The target is ribosomal protein L27 from Hamiltosporidium.

Target sequence: MIFKKNMFVVMTRGRFAGCKATVIKADENSDRVVVAGIAKVPKFSDKEEKVLKKRMNVFVKKINKIHLLATRYKGDTGISNINFDGAFESPASKKTAVMQVTKVFETALINKKVPWLFQKLDLN

Starting nanobody, numbered sequentially along the chain: QVQLQESGGGLVQAGGSLRLSCAASGNTDGIGEMGWYRQAPGKEREFVAAIDLGGRILYADSVKGRFTISRDNAKNTVYLQMNSLKPEDTAVYYCASDLGRYWGQGTQVTVSS

Backbone model:
Amino acid sequence: MIFKKNMFVVMTRGRFAGCKATVIKADENSDRVVVAGIAKVPKFSDKEEKVLKKRMNVFVKKINKIHLLATRYKGDTGISNINFDGAFESPASKKTAVMQVTKVFETALINKKVPWLFQKLDLN
Amino acid sequence: QVQLQESGGGLVQAGGSLRLSCAASGNTDGIGEMGWYRQAPGKEREFVAAIDLGGRILYADSVKGRFTISRDNAKNTVYLQMNSLKPEDTAVYYCASDLGRYWGQGTQVTVSS
Repeated sequence: MIFKKNMFVVMTRGRFAGCKATVIKADENSDRVVVAGIAKVPKFSDKEEKVLKKRMNVFVKKINKIHLLATRYKGDTGISNINFDGAFESPASKKTAVMQVTKVFETALINKKVPWLFQKLDLN
Repeated sequence: QVQLQESGGGLVQAGGSLRLSCAASGNTDGIGEMGWYRQAPGKEREFVAAIDLGGRILYADSVKGRFTISRDNAKNTVYLQMNSLKPEDTAVYYCASDLGRYWGQGTQVTVSS
């Protein structure tokens, strides 16, 4: 019902259905929230400690609250320090926001912060 | 601490229906999402369906259109109506709270051909 920054949610619709996400920005007077979610978690390198084989596949979306499954999980992945103002004004600004979140999430994964967020919910 | 108690499992012929129930007790304040998982012999536990306090629902693709999840918030109880059952649905069905934080003991569902 009340979505707040750093709440963990699950997408219920679209190509990202079943993907886990965190709330970046929520406005109590809006039906929409901004979420950052994980489409694919990469594996760690077999050869180097704390190195990922490839970039995490991350999305940032503005989405209606009715398309999110609320959870009791929450945590700061490091997104509190990212400024998302204007992120949706152009494709370039959105790409920058996605890149910033991707780096924050990769650091959180490597440092074993908030492990629930990085465990996939397999719908298939 | 939350305790989850499943009921309603059993043996049914293919094409048939079963309705599972799961009642939560104990410290139920703050229970948000409730749902169902299943585990067939020799396979990993897999997600089936989830419903949050606001009635938002997520289904696994394999059960969409055949299974319906619902909940009664006053009773802290979640239900899974399983229709058009197939032998592939044979599994132990587990109730879970908060996407796997608390688990029930499981109830066997067996679908004969």

The structures and binding changes below are computed predictions, not experimental observations.

The first step is A50L/L58Y, and predicted affinity falls sharply from the starting design. In the binder's CDR2, Ala50 grazes target Leu69, while Leu58 rests against target Thr12 and Leu123. The variant cannot be placed reliably on the target. Both swaps add bulk, so crowding is plausible, but neither can be singled out.

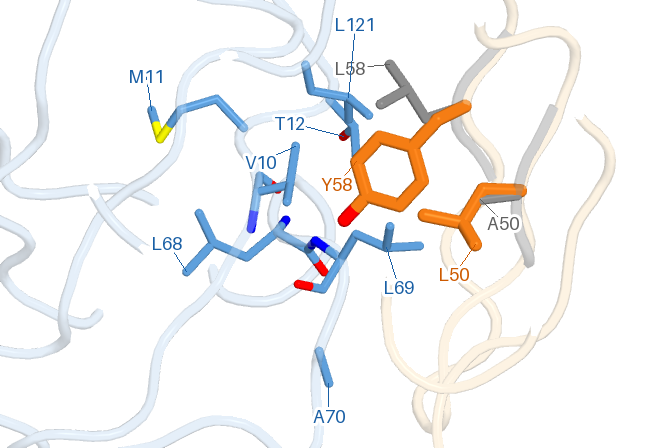
A50L/L58Y overlaid on the earlier pose near target Thr12, Leu69 and Leu121, with old side chains gray, new ones orange and target residues blue. These views use one predicted model apiece and draw its polar contacts as dashes; the discussion ignores those that don't recur across predictions.

With R56D/L99Y, the modelled complex appears far less stable than the starting one, which remains the best design so far. Binder Arg56 in CDR2 lies against target Phe3 and Ile66 and hydrogen bonds to the target's Leu68 backbone. Binder Leu99 in CDR3 meets target Trp116. With no dependable pose, the charge reversal and the added ring are both suspects.

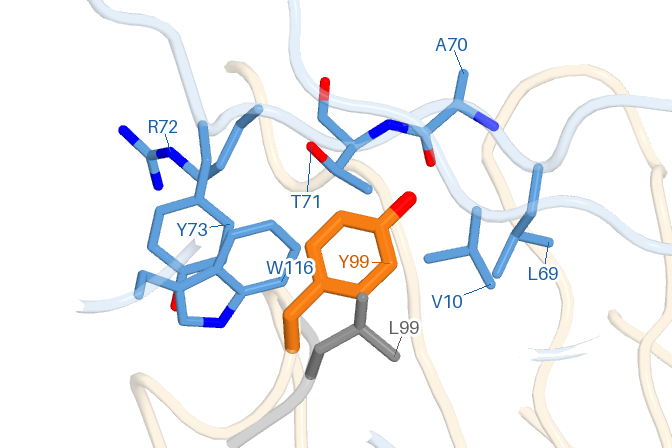
L99Y superimposed on the earlier pose, near target Val10, Leu69 and Trp116.

Next is E33A, which computes as positive for binding and is carried forward. Binder Glu33 in CDR1 only brushes target Leu69 and Ala70, and alanine keeps those light contacts while also brushing target Thr71. The likely benefit is removing a charge that has no evident partner from beside nonpolar side chains.

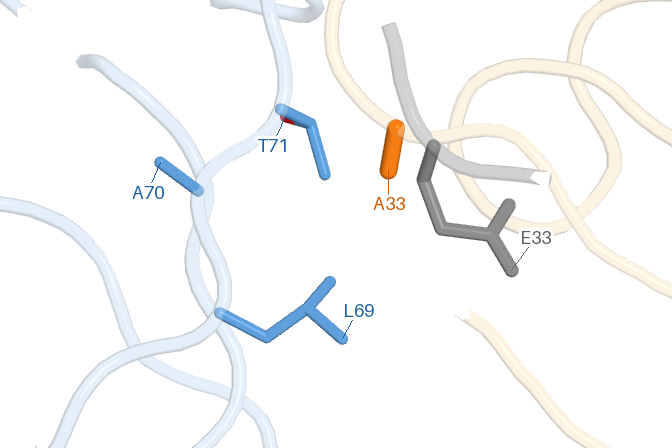
E33A beside target Leu69, Ala70 and Thr71.

G32Q/D52W lowers predicted affinity drastically. Binder Gly32 in CDR1 skims target Ala70, Thr71 and Arg72. Binder Asp52 in CDR2 sits against target Leu69 and Ala70, hydrogen bonding to the latter's backbone. The variant has no trustworthy pose, and either the new side chain at 32 or the large ring at 52 could be responsible.

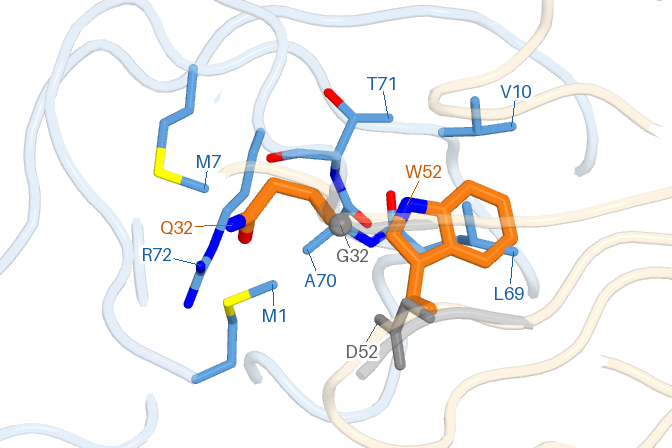
G32Q/D52W overlaid on the earlier pose, near target Leu69, Ala70, Thr71 and Arg72.

The G30H/D52T variant is predicted to be a much weaker binder than the best design so far. Binder Gly30 in CDR1 has only a glancing contact with target Arg72. Threonine at 52 is small and polar but may not reproduce aspartate's hydrogen bond. The binding mode is uncertain, though, and losing glycine's flexibility could also matter.

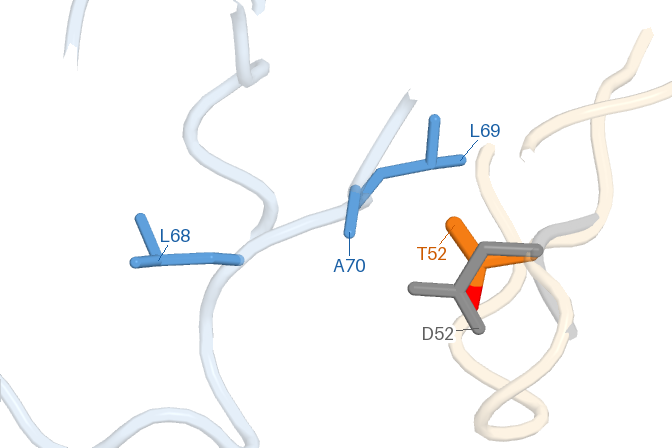
D52T laid over the earlier pose, beside target Leu68, Leu69 and Ala70.

The binder bearing L53T is expected to stick about as well as the best design so far, and the swap is not kept. Binder Leu53 in CDR2 leans on target Met1, which the shorter threonine hardly reaches. Binder Leu99 meanwhile gains contact with target Leu69. Either that compensates or the Met1 contact contributes little.

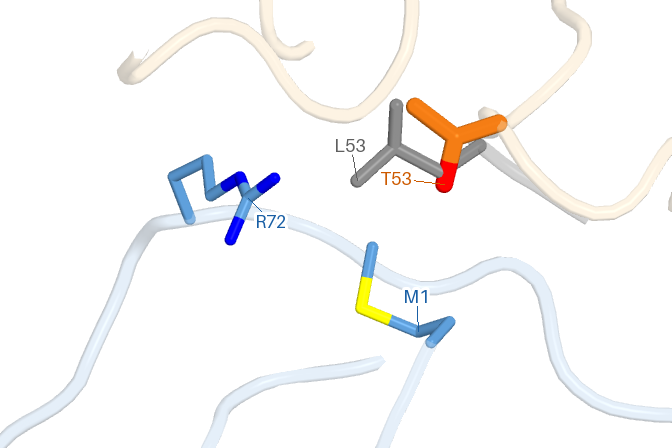
L53T with target Met1 and Arg72.

After A50K, predicted affinity is far worse. The binder's small Ala50, just touching target Leu69, becomes a long, charged lysine, and no reliable pose emerges. Together with the earlier leucine variant, this suggests a tight, nonpolar space.

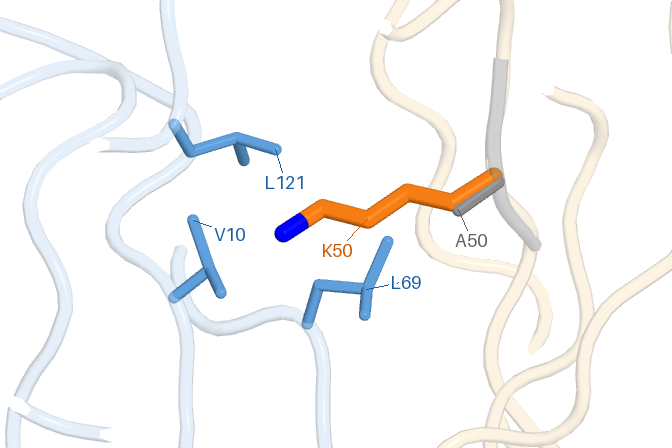
A50K overlaid on the earlier pose, near target Val10, Leu69 and Leu121.

Carrying R56Q, the modelled complex appears about as stable as the best design so far, which stays in place. Glutamine keeps the contact with target Ile66 but loses target Phe3 and the bond to the target's Leu68 backbone. Other contacts shift both ways: binder Trp103 reaches target Leu123, for example, while binder Asp52 eases off target Ala70. A positive charge at 56 seems dispensable.

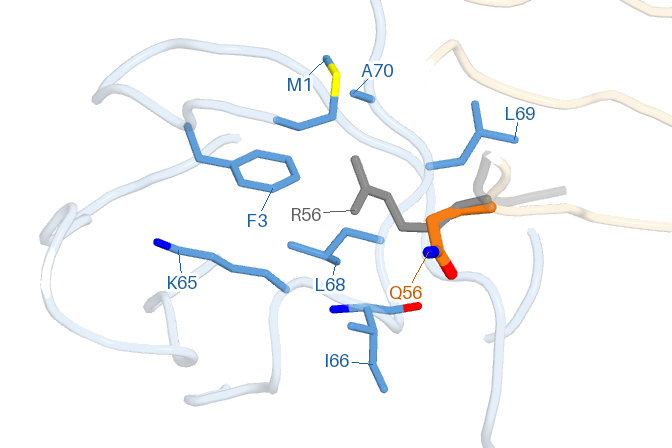
R56Q near target Phe3, Lys65, Ile66 and Leu68.

D52Y computes as strongly negative for binding. This time binder Asp52 changes alone, and the variant still has no well-defined pose. Tyrosine can form hydrogen bonds, but its hydroxyl probably extends too far to replace aspartate's bond to the target's Ala70 backbone.

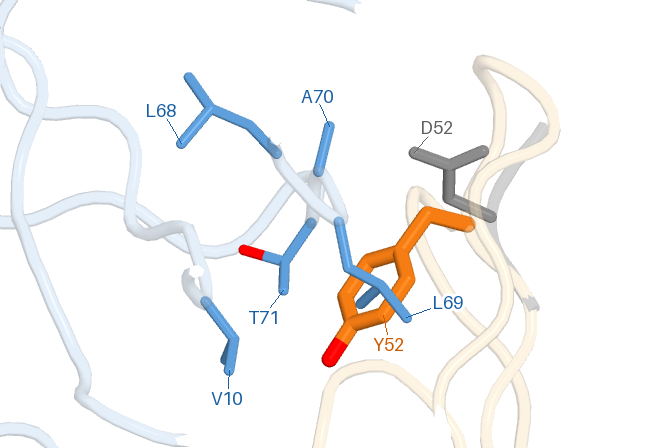
D52Y superimposed on the earlier pose, near target Leu69, Ala70 and Thr71.

D52F also cuts predicted affinity steeply and leaves the pose unresolved. Phenylalanine might seem suited to target Leu69, but its side chain cannot hydrogen bond to the target's Ala70 backbone. All the variants at binder position 52 are consistent with a need for aspartate's particular shape and polarity.

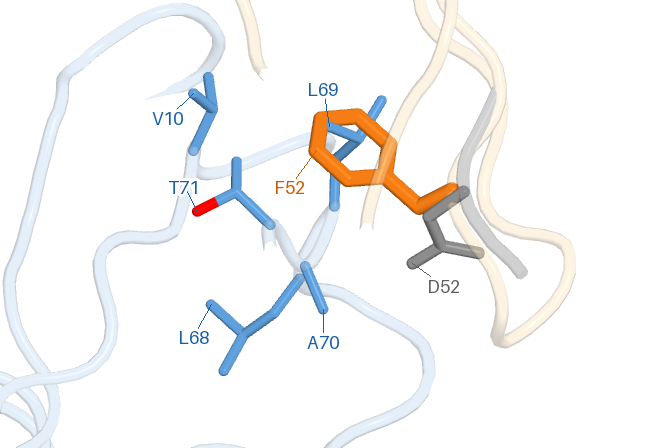
D52F laid over the earlier pose, near target Val10, Leu69 and Ala70.

The A33L variant is predicted to bind much more weakly than the best design so far. Leucine presses more firmly on target Leu69 and Thr71 than alanine does. However, binder Asp52 loses its close fit against target Ala70, and binder Leu99 loses a backbone hydrogen bond to target Trp116. Since alanine beats both glutamate and leucine, a small residue here probably lets its neighbours seat properly.

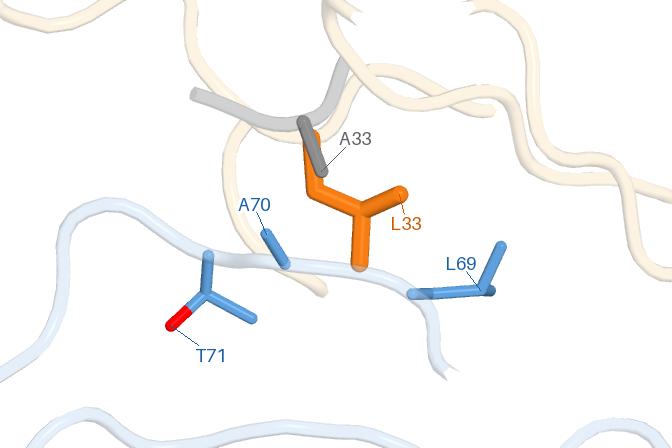
A33L beside target Leu69, Ala70 and Thr71.

The binder bearing L58F is expected to stick less well than the best design so far. The ring keeps target Thr12 but trades target Leu123 for Leu69. Despite some new contacts elsewhere, binder Phe47 loses target Leu121, and binder Asp52 loses its hydrogen bond to target Ala70. An aromatic at 58 appears to push the surrounding interface out of alignment.

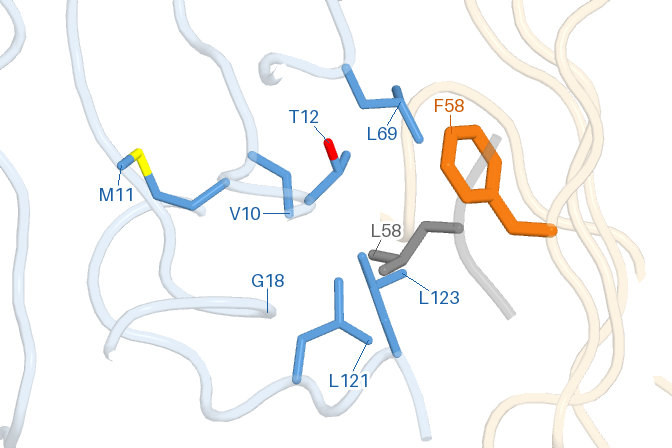
L58F among target Thr12, Leu69, Leu121 and Leu123.

With I31V/R56N, predicted affinity improves, and both swaps are carried forward. Binder residue 31 in CDR1 grazes target Arg72 before and after. Asn56 gives up target Phe3 but stays against Ile66 and hydrogen bonds to the target backbone at Lys65 as well as Leu68. Binder Leu99 gains target Leu69 while losing its backbone bond to Trp116. A short amide may reach this stretch of backbone better than glutamine does, but neither swap is tested alone, so the credit belongs to the pair.

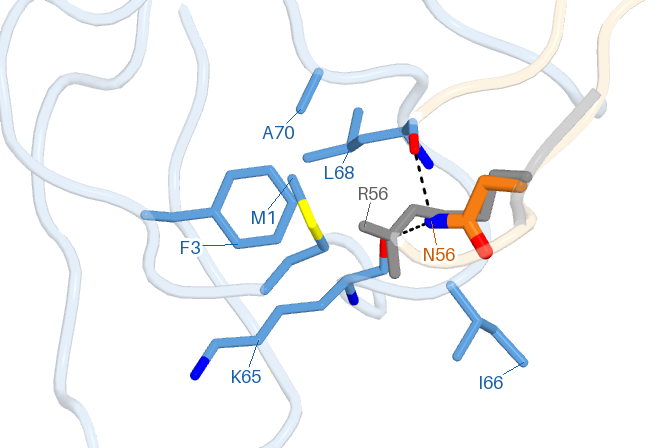
R56N near target Lys65, Ile66 and Leu68.

Carrying N56W, the modelled complex appears far less stable than the best design so far, with no convincing pose. The binder's bulky indole is unlikely to reproduce asparagine's bonds to the backbone of target Lys65 and Leu68, and it may not fit beside target Ile66.

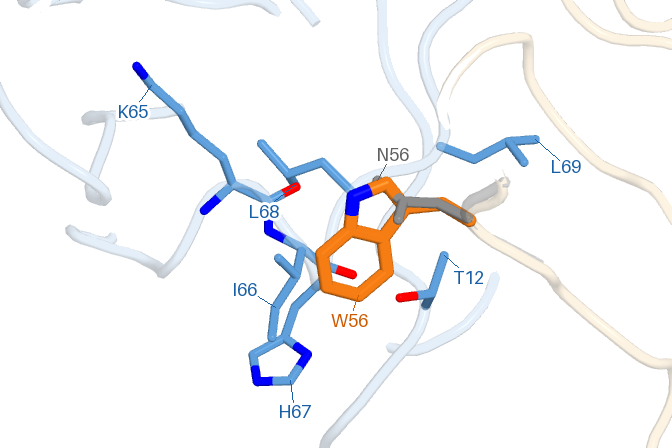
N56W overlaid on the earlier pose, near target Lys65, Ile66 and Leu68.

L99Q computes as heavily negative for binding. Binder Leu99 nestles among target Leu69, Trp116 and Leu121, whereas the glutamine variant cannot be positioned with confidence. Burying an amide among those hydrophobic side chains is probably costly. The earlier tyrosine variant also fits a preference for an aliphatic residue, though it includes another swap.

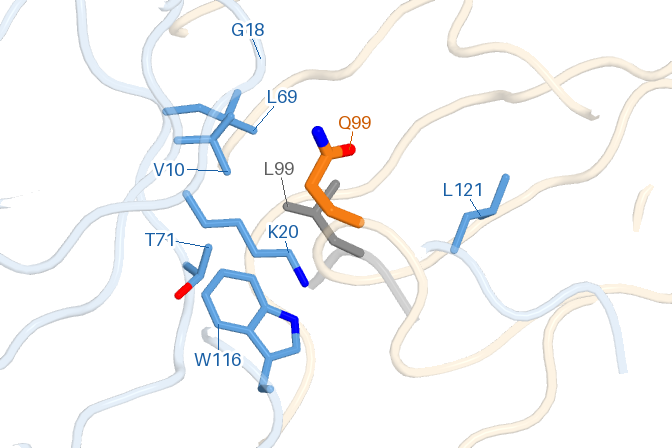
L99Q near target Leu69, Trp116 and Leu121.

R101I raises predicted affinity and is kept. In CDR3, binder Arg101 hydrogen bonds through its backbone to target Tyr73, while isoleucine lies against that tyrosine instead. Binder Asp98 moves its own backbone bond from target Tyr73 to Trp116 and loosens against target Arg72. Binder Tyr37 and Leu53 gain contact with target Leu121 and Arg72, respectively. A nonpolar side chain against the aromatic ring plausibly helps, as may the shifts around it.

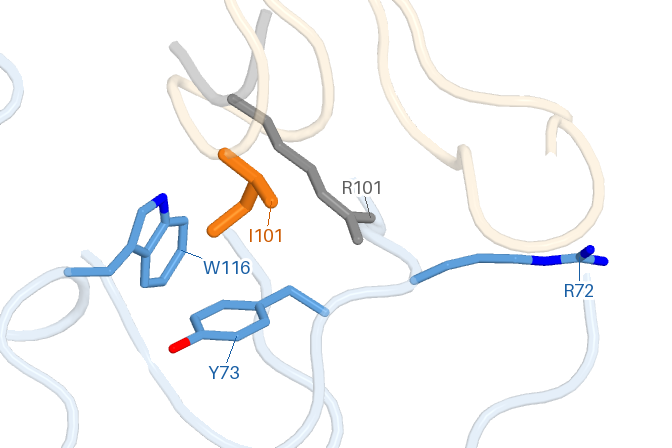
R101I with target Arg72, Tyr73 and Trp116.

The best design overall carries I31V/E33A/R56N/R101I. It is predicted to bind far better than the start, with a confidently modelled interface.

Final sequence: QVQLQESGGGLVQAGGSLRLSCAASGNTDGVGAMGWYRQAPGKEREFVAAIDLGGNILYADSVKGRFTISRDNAKNTVYLQMNSLKPEDTAVYYCASDLGIYWGQGTQVTVSS

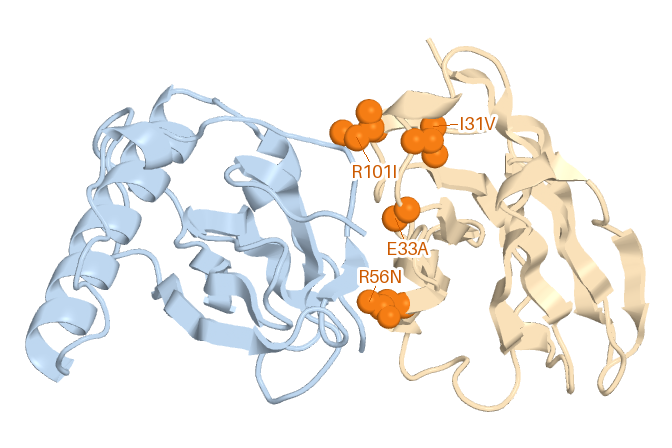
The final complex, with the target pale blue, the binder pale orange and the side chains that differ from the start shown as orange spheres.

For this target, the predictions favor a close hydrophobic fit around its Leu69, supported by hydrogen bonds to nearby backbone. On the binder, that means small residues at 33 and 50, leucine at 99 against target Val10, Leu69, Trp116 and Leu121, and leucine at 58 against target Thr12 and Leu123. Isoleucine at 101 suits target Tyr73.

For the polar contacts, they favor binder Asp52 at the target's Ala70 backbone and, with its contribution not isolated from Val31, binder Asn56 at target Lys65 and Leu68. The binder's framework residues Tyr37, Phe47 and Asp61 engage target Leu121 and Leu123, and its Asp98 engages target Thr71, Arg72 and Trp116, though none of these binder positions is varied. Binder position 53 tolerates threonine.

The predictions argue against bulk or charge at binder positions 33 and 50, aromatic rings at 52, 56 and 58, and a polar side chain at 99.